The target is a single-stranded DNA-binding protein from budding yeasts (Saccharomycetales). The site comprises part of its β-strand surface, a helix and a charged loop near the C terminus.

Target sequence: MLRLQARTFSSTARAQLAKINLIGTIGSDVTKATTSTGKEYVRYSLAVDSRSKNNDSTSWFNIACFNENQANFMSERLGKGARVYVEADVSNSLVEREDGSKYISWVLFQNNLEVVRFPKREEPAESE

Starting antibody Fv: VH: QITLKESGPTLVKPTQTLTLTCTVSGFSLTDYGVHWIRQPPGKALEWLGVILNTGIIQYNAAFMSRLTITKDNSKNQVVLTMNNMDPVDTATYYCARNLEGTNSFAYWGQGTLVTVSS VL: DIQMTQSPSSLSASVGDRVTITCKASQDISYYLAWYQQKPGKAPKLLIYDASKRFTGVPDRFSGSGYGTDFTFTISSLQPEDIATYFCQQALDWFATFGQGTKLEIK

The two are predicted to dock like this:
């Protein structure tokens, strides 16, 4: 921990950090969901390809976005096939199954989004 | 009111480095990216690159060996640096910002004509 | 790169005429297509985005249509102030590409 004495203010406000930056392809519908208190957010999965000498692999990340403007934008304009850059906070929790067993659940909380490529969309109906 | 304004030299000698500054107002560089686009006299617009709100940079491959884009969020400034200028680089240089939710450019600076004299 | 090809390269028309300009993309860009007006010595002005949506303050006589690779820009009744060069732009991704332009003149 950085020691802050009475003589100066430090720009380092937190001793701990869990963040991730991703560029990938949205692999699911961007699904609206509601918290127990009625707050709307979106959830989606992001596929990030990695390449190795002997095989390619895909990492899948589950992302939640609680920023209202970003969530509305994503549900309206994005979906499966969009290529995006995402900055997120990393969190996990210990979750108990009905049989009493436990597992670690990882959730990424979106802070920032940039669209690299929009998804291909069906042609809108012409208005008369 | 969203504005962008390009500033810098209007005459550059071949092989010299061009430095242009885009000063923005009416929006934060932490919320929106700024693009650089140029137009040679009588020719089509050419996209040069973008620096995003996150600080991520993308360059047009044709220029990336000579091109650097930086920004200072607190000064509301985006800087284009282009090395080894040639007479074919004579163009009007614009900075621009997208319309929210699109890759269409709703907001443009007035542009600055940079002449590279042989 | 996605190449944008406009036609015609120049066009002469009378006040009140219907003017049509076309733009073709080298690959499917869905409806992610913008149209710009540029007057000599001025920056481009956005007229149409998402192929058919007018930007704020753009008069009703300007319209756009199309999907996929073939797009059309129309001025329904040409006005003297519409003398300009018009450009299309693919807006599918952040690496923008622009058409060569159509220079519009009044007879």
């Amino acid at each position: 921990m950085l020691r802050l004495q009475a003589r100066t203010f430090s720009s380092t406000a937190r001793a701990q950090l869990a963040k991730i930056n991703l560029i990938g392809t949205i692999g699911s519908d961007v699904t609206k969901a509601t918290t127990s208190t009625g707050k709307e957010y979106v959830r989606y999965s992001l596929a990030v390809d990695s390449r190795s000498k002997n095989n390619d692999s895909t990492s899948w990340f589950n992302i939640a976005c609680f920023n209202e403007n970003q969530a509305n934008f994503m549900s309206e304009r994005l979906g499966k096939g969009a290529r995006v850059y995402v900055e997120a906070d990393v969190s996990n929790s210990l979750v108990e199954r009905e049989d009493g067993s436990k597992y670690i659940s990882w959730v990424l909380f979106q802070n920032n989004l940039e669209v690299v490529r929009f998804p291909k969309r069906e042609e809108p109906a012409e208005s008369e | 009111q969203i504005t962008l304004k390009e500033s810098g030299p209007t005459l550059v000698k071949p092989t010299q480095t061009l430095t242009l500054t885009c000063t923005v107002s009416g929006f934060s560089l932490t919320d929106y990216g700024v693009h650089w686009i140029r137009q040679p006299p009588g020719k089509a617009l050419e996209w040069l690159g973008v620096i995003l709100n996150t600080g991520i940079i993308q360059y047009n491959a044709a220029f990336m060996s000579r091109l650097t884009i930086t920004k200072d969020n607190s000064k509301n400034q985006v800087v284009l640096t282009m090395n080894n200028m040639d007479p074919v680089d004579t163009a009007t240089y614009y900075c621009a910002r997208n319309l929210e939710g699109t890759n269409s450019f709703a907001y443009w600076g007035q542009g600055t004509l940079v002449t590279v004299s042989s | 790169d996605i190449q944008m090809t406009q036609s015609p390269s120049s066009l002469s028309a009378s006040v009140g005429d219907r003017v049509t300009i076309t733009c073709k993309a080298s690959q499917d860009i869905s409806y992610y297509l913008a149209w710009y007006q540029q007057k000599p010595g001025k920056a481009p002005k956005l007229l149409i985005y998402d192929a058919s949506k007018r930007f704020t303050g753009v008069p009703d006589r300007f319209s756009g249509s199309g999907y996929g690779t073939d797009f059309t820009f129309t001025i329904s009744s040409l006005q003297p102030e519409d003398i300009a060069t018009y450009f299309c732009q693919q807006a599918l991704d952040w690496f923008a590409t622009f058409g060569q332009g159509t220079k519009l003149e009044i007879k």

Heavy- and light-chain residues carry the prefixes H: and L:, target residues carry none, and numbering is sequential along each chain. All structures and outcomes here are computed rather than measured, so real binding may differ.

In the starting complex, CDR-H2 lies against Y85, E87 and E114, CDR-L3 pairs with the backbone of V116 and F118, and CDR-L1 follows the loop beyond them. H:G101 and L:D50 meet R77 on the helix.

Step 1, H:L52->F, is probably neutral for predicted binding. Phenylalanine rests against E114 as the CDR-H2 leucine does, while H:N53 loses its hydrogen bond to E114 and H:T54 its contact with Y85. The larger ring finds no new partner, and leucine is retained.

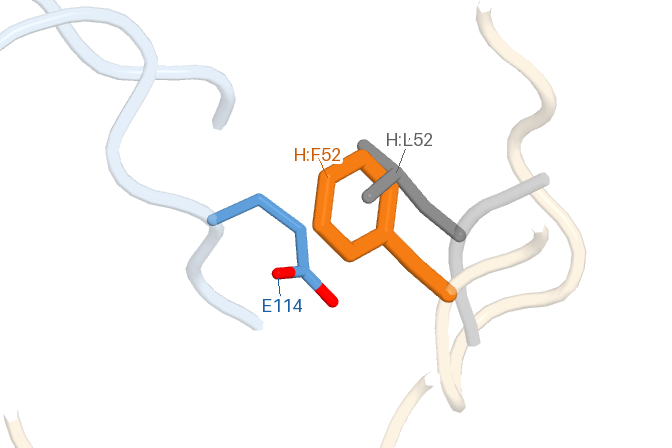
H:L52->F beside E114, with the old side chain in gray, the new one in orange and the target in blue. Throughout, dashed lines are the polar contacts of just the one model drawn; only those that persist from model to model count as bonds in the text.

After L:W94->V in step 2, the binder is expected to gain affinity, and it becomes the running best. Both residues touch V116 and form a main-chain hydrogen bond with it, and elsewhere H:N53 adds a backbone hydrogen bond to E114. The local contacts do not explain the gain, although β-branched valine may favor the extended backbone needed for CDR-L3 to pair with a strand.

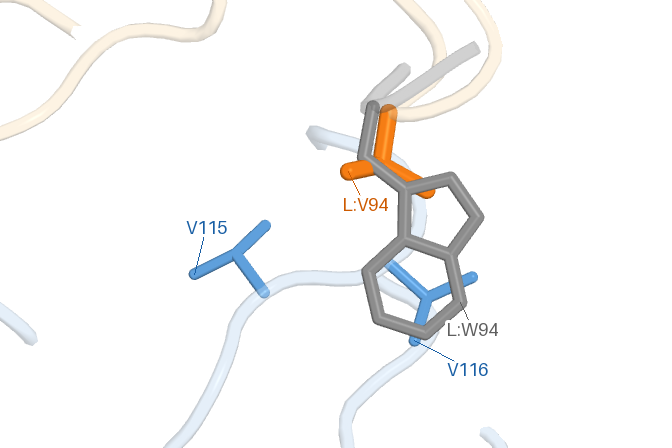
L:W94->V with target residues V115 and V116.

The L:Y32->M variant of step 3 shows greatly reduced predicted binding. The CDR-L1 tyrosine lies against F118 and P119 and hydrogen-bonds to the P119 backbone, whereas the methionine variant cannot be placed reliably on the target. A flexible thioether probably replaces neither the flat ring nor its hydroxyl.

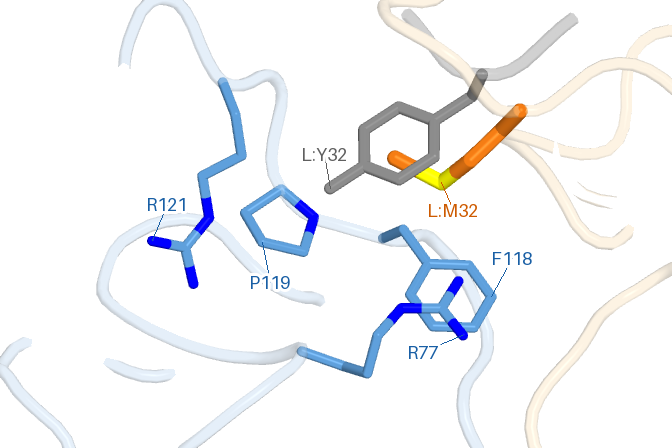
L:Y32->M among R77, F118, P119 and R121.

Step 4, L:S30->G, probably gives a weaker binder, as modelled. Serine hydrogen-bonds to the R121 backbone, but glycine makes no lasting contact. The packing of L:Y31 against R121 and the backbone bond from H:N53 to E114 also disappear. Removing the side chain may loosen the hold of CDR-L1 on the target loop.

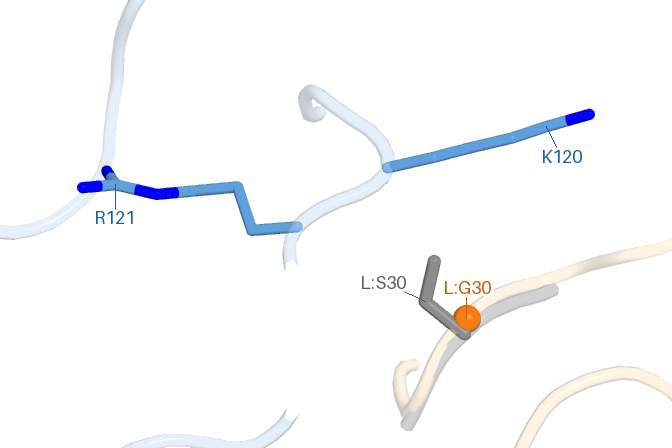
L:S30->G next to K120 and R121.

After H:N103->Y/L:L92->A in step 5, computed affinity is about level with the running best. In CDR-H3, tyrosine keeps the asparagine's contact with F118, and also packs against V115 and hydrogen-bonds to its backbone. In CDR-L3, alanine preserves the main-chain bond to F118 but gives up the leucine's contact with R117. Gain and loss may cancel, though neither substitution is tested alone, and neither is kept.

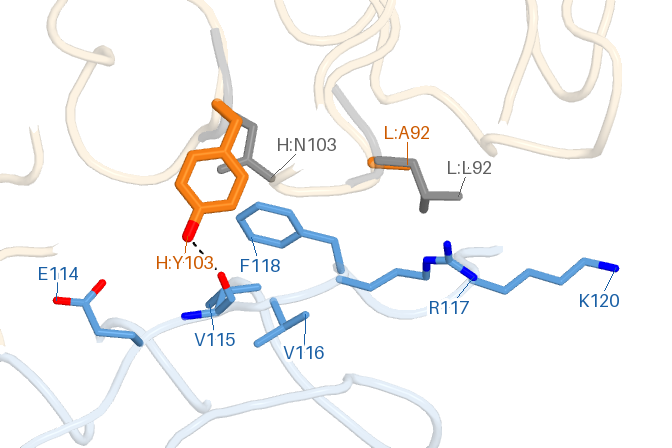
H:N103->Y/L:L92->A with the stretch from E114 to F118, and K120.

The L:D50->T variant of step 6 shows reduced binding in the prediction. The CDR-L2 aspartate forms a salt bridge with R77, which neutral threonine cannot reproduce, and the new complex is too uncertain to describe. The carboxylate may also offset the positive charge of L:K53, which sits close to R77.

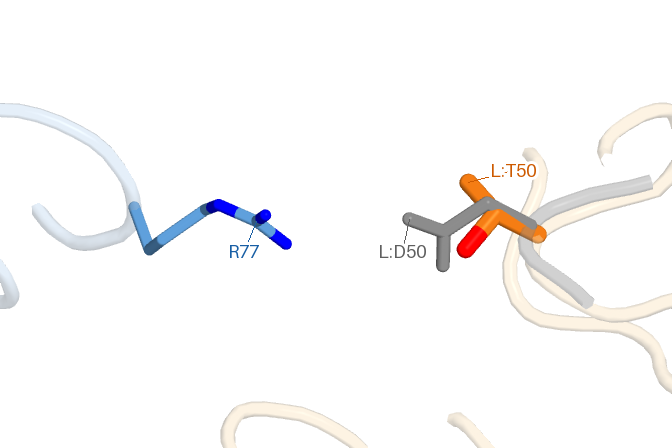
L:D50->T and target residue R77.

Step 7, L:Y32->V, is predicted to give a much poorer binder. No dependable arrangement of the complex emerges. Valine is probably too short to cover F118 and P119, and it has no hydroxyl for the P119 backbone. Together with methionine, it suggests that hydrophobicity alone is insufficient here.

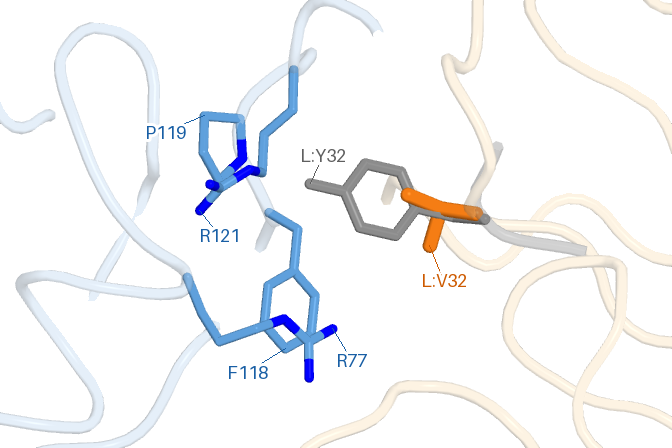
L:Y32->V with R77, F118, P119 and R121.

After L:D50->Y/L:D93->N in step 8, the binder is expected to lose affinity relative to the running best. The substitutions remove the charges that pair with R77 and R117, respectively, and the Fv's position becomes uncertain. Poorer charge complementarity is a plausible cause, but this step cannot apportion the loss between the positions.

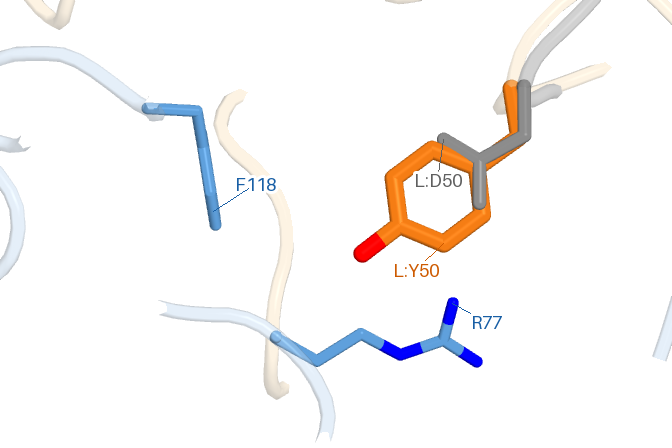
L:D50->Y beside R77.

The H:N53->Y/L:S30->E variant of step 9 shows sharply reduced computed binding. In the running best, the asparagine hydrogen-bonds to E114 and the serine to the R121 backbone; the variant's contacts cannot be assigned with confidence. Tyrosine may crowd the strand, and glutamate cannot donate a hydrogen bond as serine can, so either or both could be responsible.

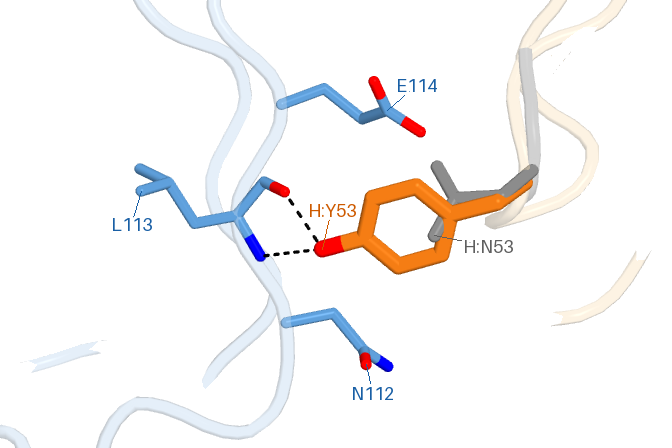
H:N53->Y with N112, L113 and E114.

Step 10, L:D50->E, probably weakens binding, according to the prediction. Glutamate keeps the salt bridge with R77, and framework residue L:Y67 gains a hydrogen bond to the E123 backbone, but L:Y32 no longer packs against P119. Charge alone therefore seems insufficient, perhaps because the extra methylene disturbs the neighboring packing.

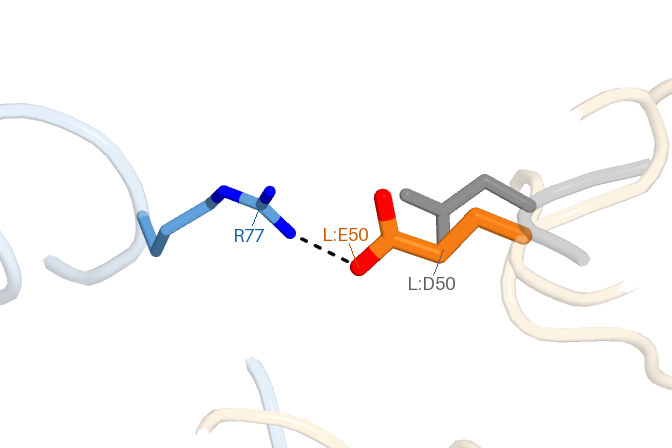
L:D50->E shown with R77.

After L:D28->L/L:A91->I in step 11, modelled affinity falls below that of the running best. The original residues only graze K120 and F118, respectively, and the variant has no well-defined placement. Such light contacts explain little, although lost negative charge near K120 or added bulk near F118 could contribute.

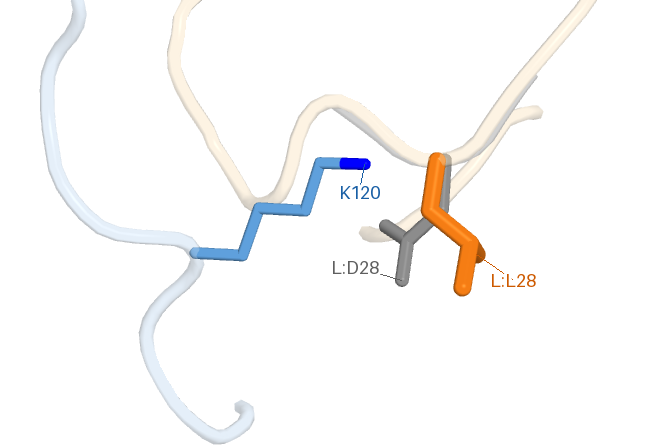
L:D28->L next to K120.

The L:D50->S variant of step 12 shows much weaker predicted binding. Serine lacks the charge for the R77 salt bridge, and the structure of the complex is again unresolved. The contacts do not reveal why it fares worse than threonine.

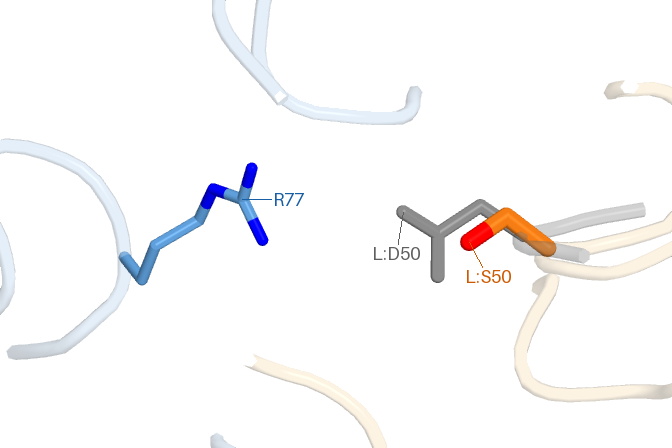
L:D50->S with target residue R77.

Step 13, H:N53->K, is predicted to give a far stronger binder, which becomes the running best. Lysine keeps the backbone hydrogen bond to E114 and exchanges the asparagine's other bond to that residue for packing. It also hydrogen-bonds to N112 and the L113 backbone. Its length apparently lets the aliphatic stem lie along E114 while the amino group reaches further along the strand. The nearby negative charge may help, although no salt bridge is seen.

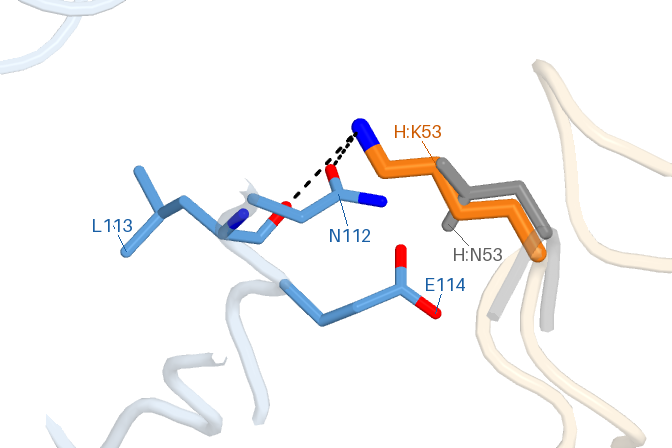
H:N53->K alongside N112, L113 and E114.

After H:I56->L/H:N103->K in step 14, the binder is expected to gain affinity over the running best, and both substitutions are carried forward. The CDR-H2 leucine retains contact with Y85 and extends to I23. The CDR-H3 lysine stays against F118 while adding packing with V115 and a hydrogen bond to its backbone. Elsewhere, L:D93 loses its salt bridge with R117. Broader coverage of the strands may outweigh that loss, but neither substitution can be credited alone.

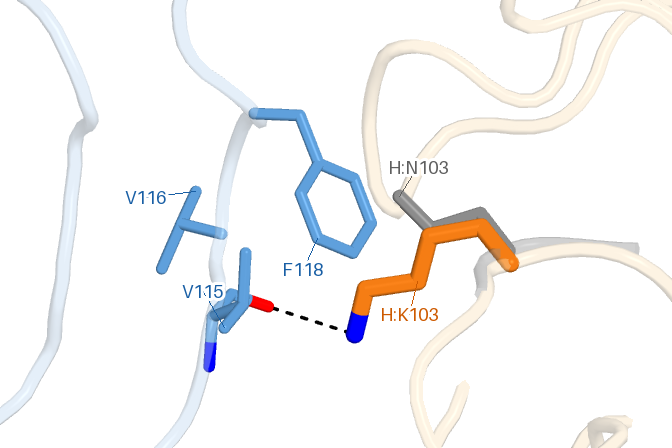
H:N103->K with V115, V116 and F118.

The L:D93->N variant of step 15 shows essentially unchanged predicted binding and is not adopted. In this background the aspartate only rests against R117, and the similarly sized asparagine does the same. The charge seems dispensable here, which need not hold for step 8, whose parent still has the salt bridge.

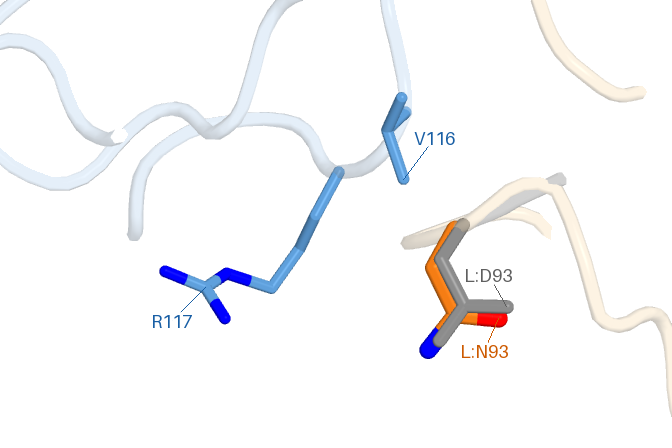
L:D93->N beside V116 and R117.

Step 16, L:S30->W, probably leaves computed affinity about the same, and serine stays. Tryptophan gives up the hydrogen bond to the R121 backbone and instead lies against P119 and K120. This packing may compensate for the missing bond in a way that glycine cannot.

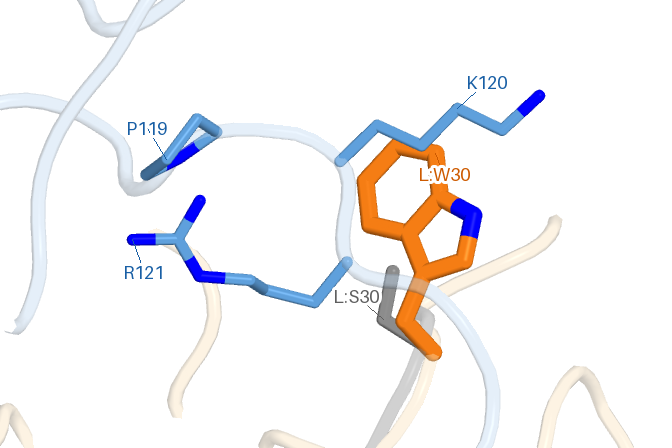
L:S30->W with P119, K120 and R121.

The best design overall is that of step 14, which carries H:N53->K/H:I56->L/H:N103->K/L:W94->V. It is predicted to bind far better than the starting Fv, and its interface is modelled with confidence.

Final sequence: VH: QITLKESGPTLVKPTQTLTLTCTVSGFSLTDYGVHWIRQPPGKALEWLGVILKTGLIQYNAAFMSRLTITKDNSKNQVVLTMNNMDPVDTATYYCARNLEGTKSFAYWGQGTLVTVSS VL: DIQMTQSPSSLSASVGDRVTITCKASQDISYYLAWYQQKPGKAPKLLIYDASKRFTGVPDRFSGSGYGTDFTFTISSLQPEDIATYFCQQALDVFATFGQGTKLEIK

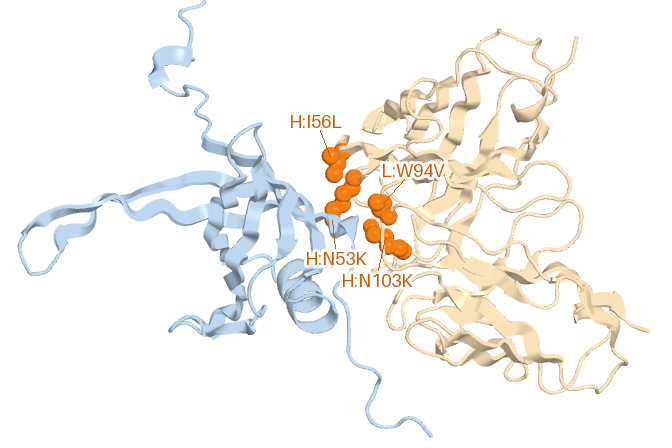
The whole final complex, with the target in pale blue, the binder in pale orange and side chains that differ from the start as orange spheres.

The predictions favor a binder that follows the target from N112 to E123, combining hydrogen bonds to its backbone with packing against its side chains. On the heavy chain, they favor the long hydrogen-bond donor H:K53 beside N112, L113 and E114 and, as a pair, hydrophobic H:L56 over I23 and Y85 with H:K103 against V115 and F118. On the light chain, they favor the ring and hydroxyl of L:Y32 at F118 and P119, the short carboxylate of L:D50 at R77, and compact L:V94 at V116. Position L:30 appears to need a side chain that engages the loop by either hydrogen bonding or packing, while H:52 tolerates phenylalanine and L:93, in the final background, asparagine. The predictions argue against nonaromatic replacements for L:Y32, glycine at L:30, and neutralizing or lengthening L:D50.